# Editing a nanobody against the phosphocarrier protein HPr

The target was the phosphocarrier protein HPr from Bacillota.

Target sequence: MVSQKVRVKNPSGLHLRPAGVLCSTALQFKCRVRFTFREATVNAKSVLSVLGACVKEGDEITFECEGEDEDQALATMVKAVEEGLGEEQKN

Starting nanobody, numbered sequentially rather than by an antibody scheme: QLQLVESGGGLVQAGGSLRLSCTASGSAGDMGWFRQGPGKEREFVAYIKKDGSSAYYADSVKGRFTISRDNAKNTLYLQMNSLKSEDTAVYYCAAEPESTLLHLVWGKGTRVTVSS

Predicted starting complex, target first:
Amino acid sequence: MVSQKVRVKNPSGLHLRPAGVLCSTALQFKCRVRFTFREATVNAKSVLSVLGACVKEGDEITFECEGEDEDQALATMVKAVEEGLGEEQKN
Amino acid sequence: QLQLVESGGGLVQAGGSLRLSCTASGSAGDMGWFRQGPGKEREFVAYIKKDGSSAYYADSVKGRFTISRDNAKNTLYLQMNSLKSEDTAVYYCAAEPESTLLHLVWGKGTRVTVSS
């Protein structure tokens, strides 16, 4: 299992569109892809779980990837969040 | 394999009401509604926990839509009141399968058209 923190910079957090992109990215991998936020562990391959976490702009989440392709999954998930999950970014 | 079937879509005038149903072929985890309007991307509408304890809504539907579920019937509902033309969309039911290794399950959708 590998893990890494990343900050969400999306202006409306992980709402519908960025949650969908996050989920689509996670589904490319065979390993388990989850993130923790506050006291909740969230299935990154489930839009419902991601939306229910209520992640907002500026919040940090910790990805946890476990399985065959865990290293590639972690790197890709962190990069996807840093790149804005399909939304225009501001620094 | 878990399957979802939506029903209850149709044509309704603005200000009207409509109730959508989604029947699951078996037990599911959390469930929710999403929609895709003409020329728009799919968006979150409402979500409800497996035990019915909490419901969440997109800002655009708060106060007008109510999500509920009847686990004895494996059925999810969306009561839509005070409908606006902006609510015109194909509405999709979504559910978590009970296995954490499986993809989220989606229905084929039911069309709602709100005329002015």

All structures and binding effects described here were computed, not measured.

## Design 1: Tyr47Phe and Ala94Ser

Tyr47Phe removed a hydroxyl at the edge of the binder's CDR2, and Ala94Ser added one at the base of CDR3. The starting nanobody, the initial working design, had no reliable placement on HPr, so its contacts were unknown. The calculation rated the pair about level with it, and neither edit was kept. The variant's placement was also uncertain.

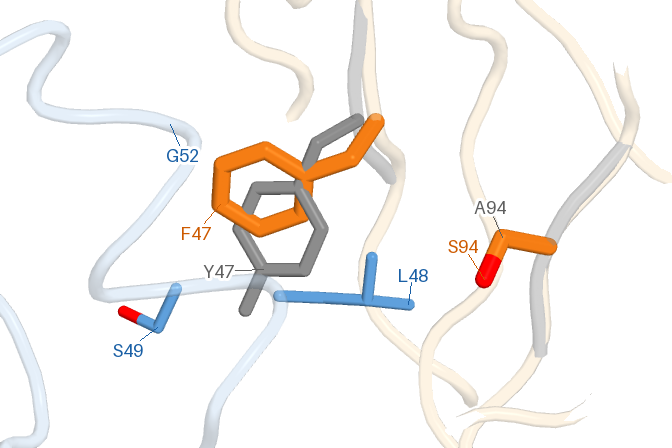
Tyr47Phe and Ala94Ser near target Leu48, Ser49 and Gly52, with the old binder laid onto the new pose, old side chains gray, new ones orange and target residues blue. The close-ups each come from a single predicted structure, whose polar contacts are dashed; the text goes by what most predictions agree on, which may be fewer bonds.

## Design 2: Thr100Gln and Leu104Glu

These CDR3 edits lengthened a polar side chain and replaced a hydrophobic one with an acid, at positions with no assignable contacts. The variant was inferior by the score and was dropped. It yielded no dependable pose to explain why.

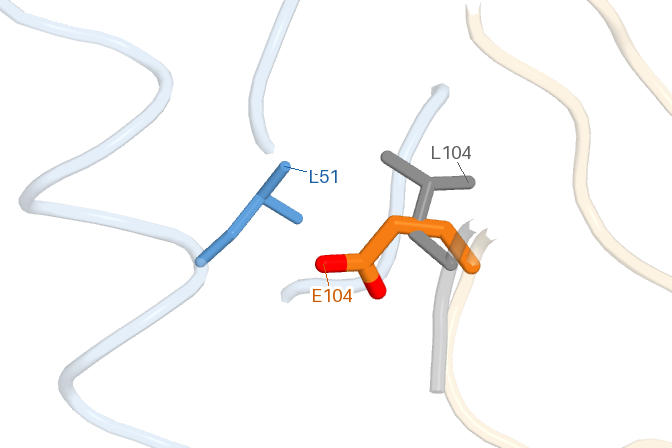
Leu104Glu near target Leu51, with the old binder laid onto the new pose.

## Design 3: Ala28Thr

Ala28 in CDR1, whose partners were unknown, became a branched, polar threonine. The modelled interaction was essentially unchanged, and alanine stayed. The binder still lacked a settled position on HPr.

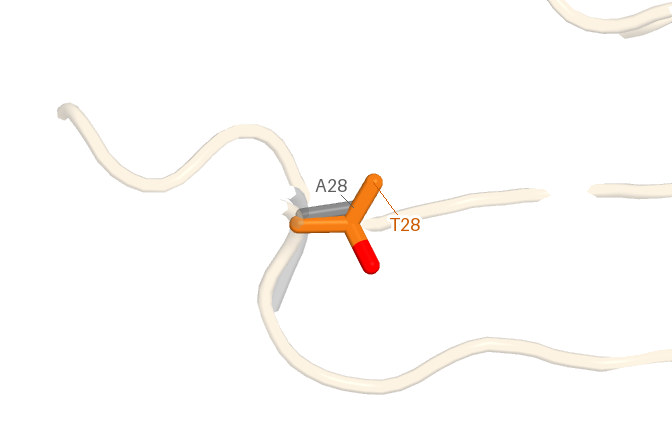
Ala28Thr, with the old binder laid onto the new pose and no target residue close enough to draw.

## Design 4: Glu98Pro

Glu98 in CDR3, also without known partners, became proline, which removes a charge and restricts the backbone. The calculation had no real preference, so the working design stood. Pro98 made no consistent contact with HPr, which may explain the indifference.

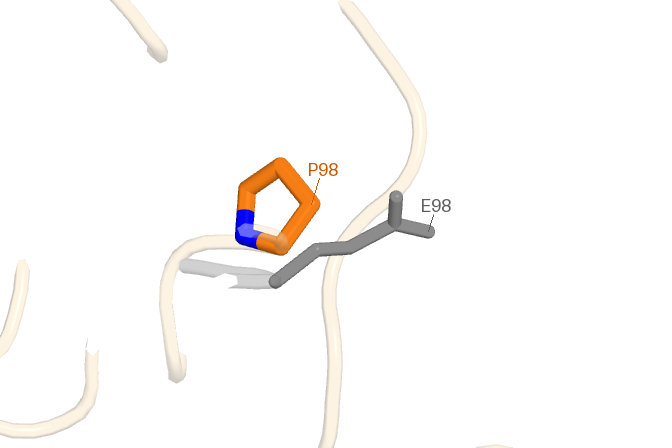
Glu98Pro, with the old binder laid onto the new pose and no target residue within drawing range.

## Design 5: Asp30Leu, Tyr47Val, Glu96Val and Thr100Gln

Two binder acids, Asp30 in CDR1 and Glu96 in CDR3, became hydrophobic, while Tyr47 shrank to valine and Thr100 became glutamine. None had established contacts. The set was disfavored by the calculation and discarded. With the pose unresolved, the loss could not be traced to any one edit.

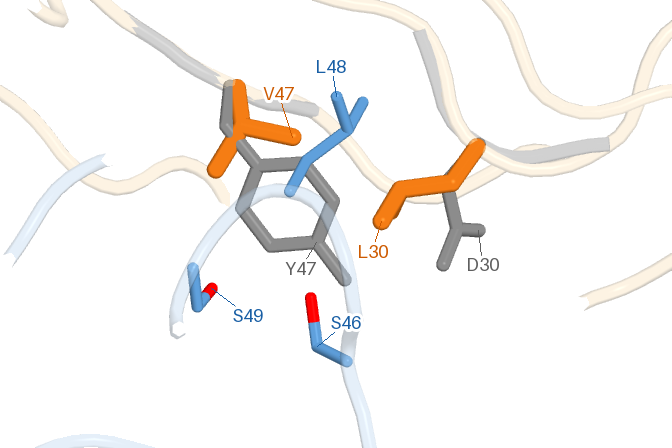
Tyr47Val and Asp30Leu near target Ser46, Leu48 and Ser49, with the old binder laid onto the new pose.

## Design 6: Met31Ile

Met31, at the end of CDR1 and without known partners, became the stiffer, branched isoleucine. The edit was expected neither to help nor to hurt and was not carried forward. The complex remained too uncertain to interpret.

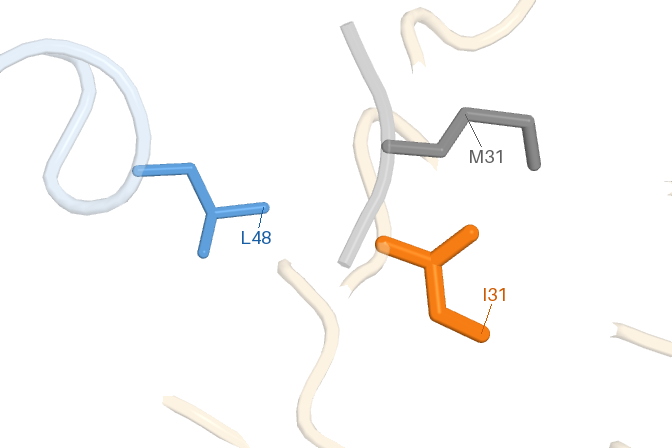
Met31Ile near target Leu48.

## Design 7: Tyr47Thr

Binder Tyr47, its contacts still undefined, was replaced by the much smaller threonine. The modelled interaction got stronger, and this became the working design.

Thr47 only grazed target Leu48 and Gly52, but the binder now had an interpretable pose. Removing the ring may have let the target helix around Leu48 settle against the binder. That would fit the neutral result with phenylalanine, which kept the ring. Valine was also small, but its companion edits in design 5 could have hidden any benefit.

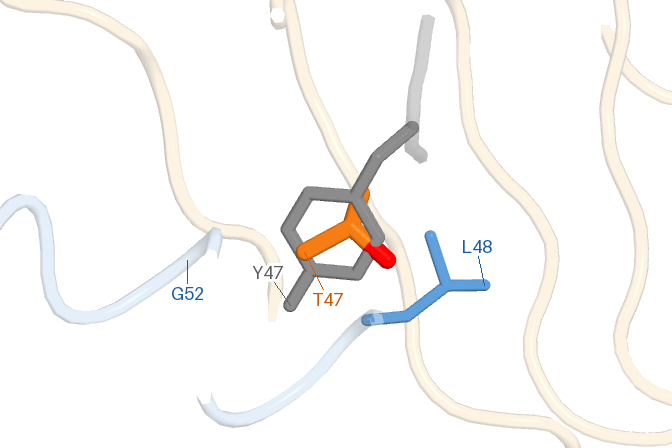
Tyr47Thr beside target Leu48 and Gly52.

## Design 8: Glu96Gly

Glu96Gly removed a CDR3 side chain. In the working design, this glutamate hydrogen-bonded to target Ser46 and to the backbone of Val47 and Leu48, and lay against Ser46 and Leu48. The edit was strongly disfavored by the calculation, so Glu96 stayed.

The variant could no longer be placed reliably. Backbone NH groups at the start of a helix lack their usual partners and suit a carboxylate, so Glu96 probably anchored the binder by capping the target helix that begins at Val47.

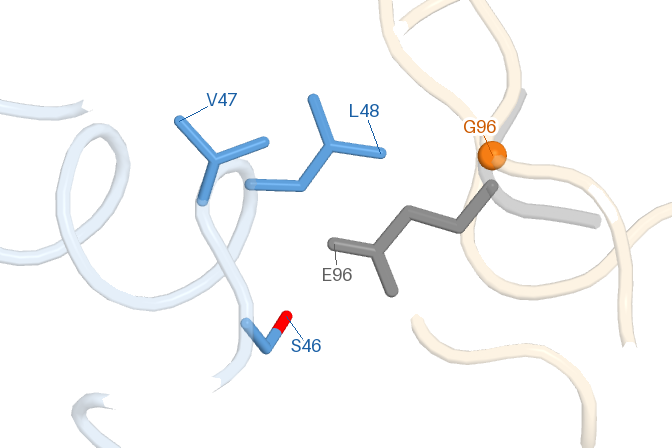
Glu96Gly beside target Ser46, Val47 and Leu48.

## Design 9: Gly32Tyr and Glu96Ser

Binder Gly32, just after CDR1 and in faint contact with target Leu48, became tyrosine, while the helix-capping Glu96 became serine. The pair was far inferior by the score and was set aside.

Again no trustworthy pose emerged. Serine probably lacked the reach and charge to replace glutamate, and tyrosine may have crowded target Leu48, but the two effects were not separated.

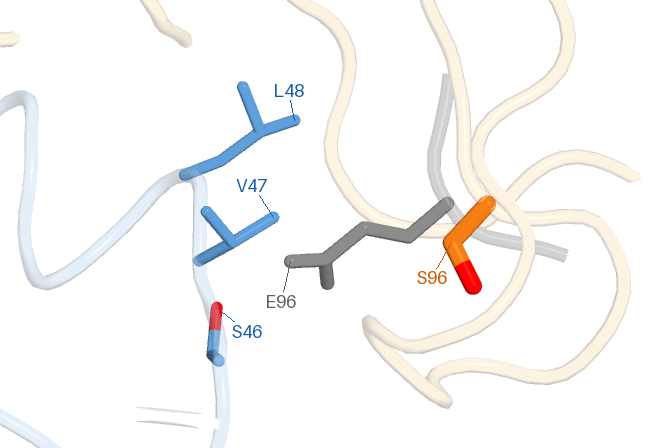
Glu96Ser near target Ser46, Val47 and Leu48, with the variant laid onto the earlier design's pose.

## Design 10: Thr100Asn and Leu102Ala

In CDR3, Thr100, which brushed target Leu27, became asparagine, and Leu102, which rested on target Ser24, became alanine. The calculation strongly favored the pair, and both edits entered the working design.

Asn100 still only brushed Leu27, whereas Ala102 sat against target Cys23 and Leu27. A methyl group may have let the loop fit this helix more closely than leucine allowed, although neither edit was tested alone.

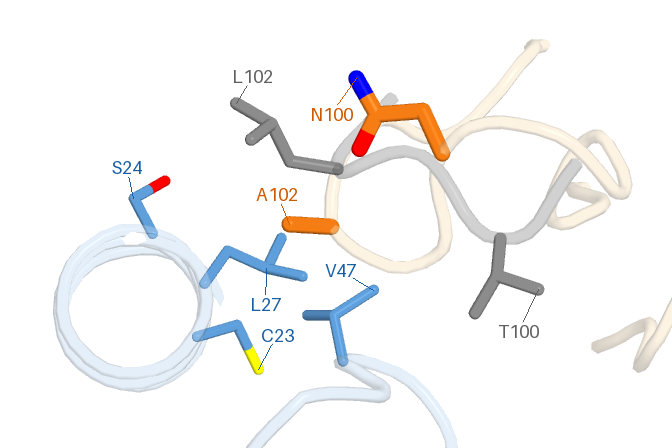
Leu102Ala and Thr100Asn with target Cys23, Ser24, Leu27 and Val47.

## Design 11: Asp30Phe

Binder Asp30, which lay against target Leu48, became a large aromatic residue. The modelled interaction got much weaker, and aspartate was retained.

Phe30 touched target Leu48 and Ser49, but the hydrogen bond from binder Lys49 in CDR2 to target Ser49 disappeared. The ring may have intruded on a polar spot, or the aspartate may have been holding the lysine in position.

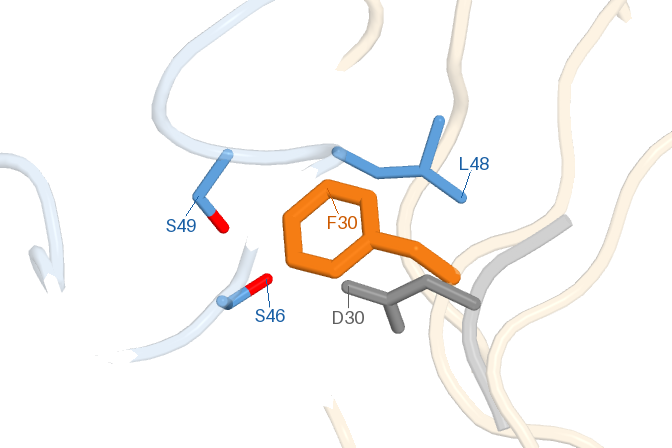
Asp30Phe beside target Ser46, Leu48 and Ser49.

## Design 12: Gly29His, Lys50Trp, Pro97Arg and Ser99Glu

These edits spanned all three binder loops: Gly29 in CDR1, Lys50 in CDR2, and Pro97 and Ser99 in CDR3. None of the old residues had a persistent target contact. The variant was superior by the score, and all four edits joined the working design.

The new residues made no lasting contacts either. However, binder Asn100 gained a hydrogen bond to target Asn43 and contact with Lys45, and binder Leu101 formed a backbone-to-backbone hydrogen bond with that lysine. The benefit was probably indirect, through the shape of CDR3, and could not be assigned to one edit.

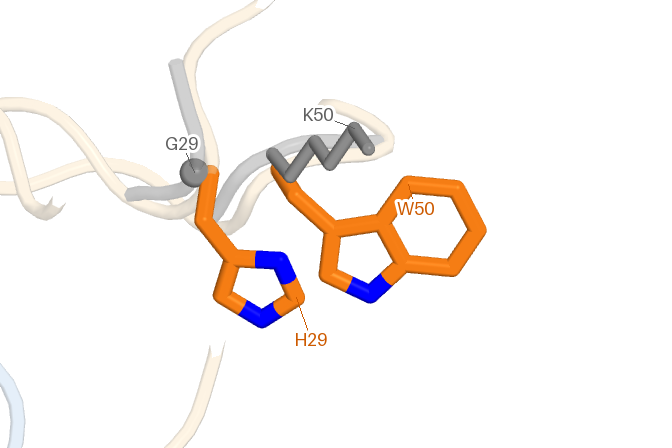
Gly29His and Lys50Trp, with no target residue near enough to draw.

## Design 13: Asp30Glu, Thr47Ile, Tyr56Arg and Glu96Arg

Binder Asp30 and Thr47, both now against target Leu48, were enlarged. Arginine replaced both Tyr56, which followed CDR2 and covered target Gly52, and the helix-capping Glu96. The combination was expected to hurt considerably and was not kept.

Arg96 still bonded to target Ser46 but lost the backbone bonds to Val47 and Leu48. Glu30 and Ile47 stayed against Leu48, Glu30 added hydrogen bonds to target Ser46 and Ser49, and Arg56 bonded to the Gly52 backbone. Binder Asp59 gained a salt bridge with target Arg38, while binder Lys49 lost its bond to Ser49 and Asn100 left target Asn43 and Lys45. The new polar contacts apparently could not offset the losses, and a positive charge is a poor match for the start of a helix.

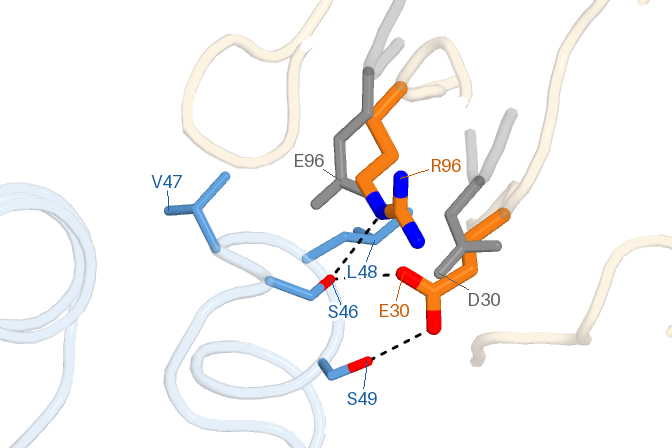
Glu96Arg and Asp30Glu with target Ser46, Val47, Leu48 and Ser49.

## Design 14: Thr47Tyr and Glu96Leu

Binder Thr47, against target Leu48, reverted to tyrosine, and Glu96, bonded to the start of the target helix, became leucine. The calculation heavily disfavored the pair, leaving the working design unchanged.

Leu96 touched Leu48 but could not supply the glutamate's hydrogen bonds. Tyr47 spread over target Leu48, Ser49 and Gly52 and bonded to Ser49, while binder Leu101 gained contact with target Ser46 and a backbone bond with Val47. Yet binder Phe44, Lys49 and Tyr56 lost their respective contacts with target Leu51, Ser49 and Gly52. The ring may have displaced the helix, compounding the loss of the cap.

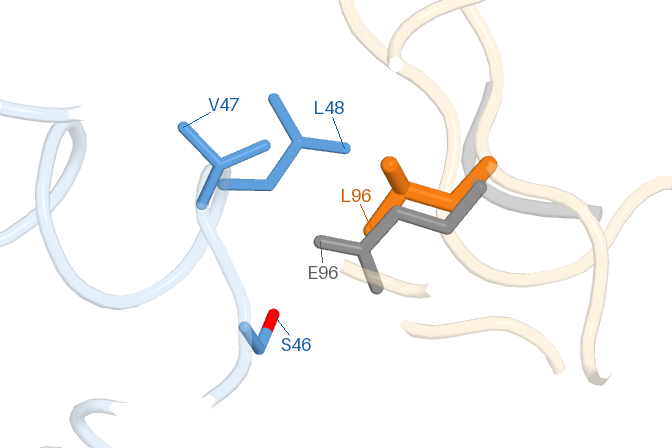
Glu96Leu beside target Ser46, Val47 and Leu48.

## Design 15: Thr47Met, Glu96Met, Asn100Trp and Leu104Ile

Methionine replaced both binder Thr47, beside target Leu48, and the capping Glu96. Asn100, which engaged target Asn43 and Lys45, became tryptophan, and Leu104, against target Val47 and Leu48, became isoleucine. The modelled interaction got far weaker, and no edit was adopted.

Met47 and Ile104 preserved their predecessors' contacts. Met96 lay against Ser46 and Leu48 without hydrogen bonding, Trp100 merely skimmed target Leu27 and Lys45, and binder Lys49 lost its bond to Ser49. Hydrophobic contact seemed a poor substitute for these polar interactions.

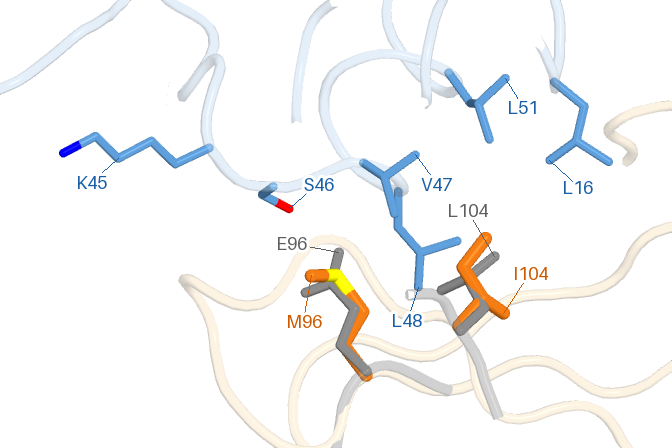
Glu96Met and Leu104Ile among target Leu16, Lys45, Ser46, Val47, Leu48 and Leu51.

## Design 16: Thr47Tyr and Glu98Ala

Binder Thr47, against target Leu48, again became tyrosine, while Glu98, which had no stable target contact, became alanine. The variant was markedly inferior by the score and was dropped.

Tyr47 covered target Leu48, Ser49 and Gly52, and Ala98 found no steady partner. Binder Leu101 gained the same contacts as in design 14, but Lys49 lost its bond to target Ser49, and Asn100 left target Asn43 and Lys45. Since Glu96 was still present and Glu98Pro had earlier been neutral, the bulky ring was the likelier cause, though it was not isolated here.

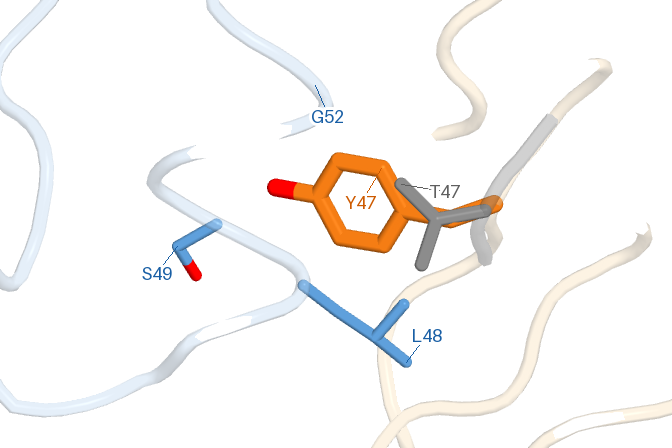
Thr47Tyr beside target Leu48, Ser49 and Gly52.

## The final design

Design 12 was the best overall and was predicted to be far superior to the start. It carried Gly29His, Tyr47Thr, Lys50Trp, Pro97Arg, Ser99Glu, Thr100Asn and Leu102Ala, and its interface was modelled with confidence.

Final sequence: QLQLVESGGGLVQAGGSLRLSCTASGSAHDMGWFRQGPGKEREFVATIKWDGSSAYYADSVKGRFTISRDNAKNTLYLQMNSLKSEDTAVYYCAAEREENLAHLVWGKGTRVTVSS

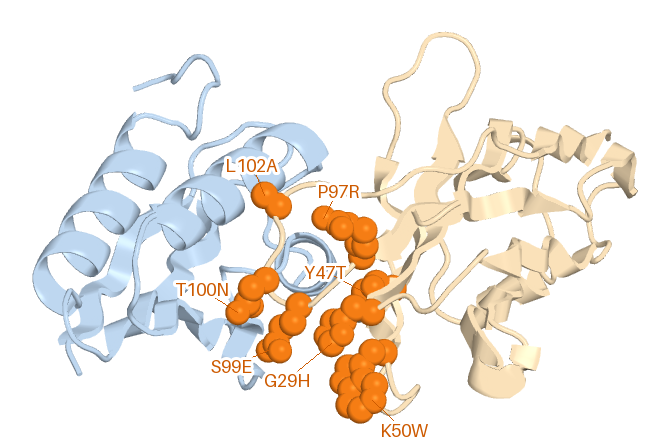
The whole final complex, with the target pale blue, the binder pale orange and side chains that differ from the start as orange spheres.

## What HPr wants from a binder

The predictions favor glutamate at binder position 96, hydrogen-bonded to target Ser46 and the backbone of Val47 and Leu48. Every design that replaced it was disfavored, although only glycine was tested alone.

They also favor enclosing target Leu48 without crowding it, using a small threonine at binder position 47, aspartate at 30, and hydrophobic Phe34 and Leu104. Binder aromatics covered the nearby surface, with Phe34 and Phe44 on target Leu51, Phe44 and Tyr56 on Gly52, and Trp106 on Leu16, though their individual contributions were untested.

In CDR3, the preferred combination has Asn100 bonded to target Asn43, the Leu101 backbone paired with target Lys45, and a small Ala102, which ended up against target Cys23 and Ser24. Loop residues outside the interface may help to arrange these contacts.

The predictions argue against an aromatic ring at binder position 30 or 47, and against losing the hydrogen bond from binder Lys49 to target Ser49, a loss that recurred in strongly disfavored designs. In those models, new contacts did not make up for the ones displaced.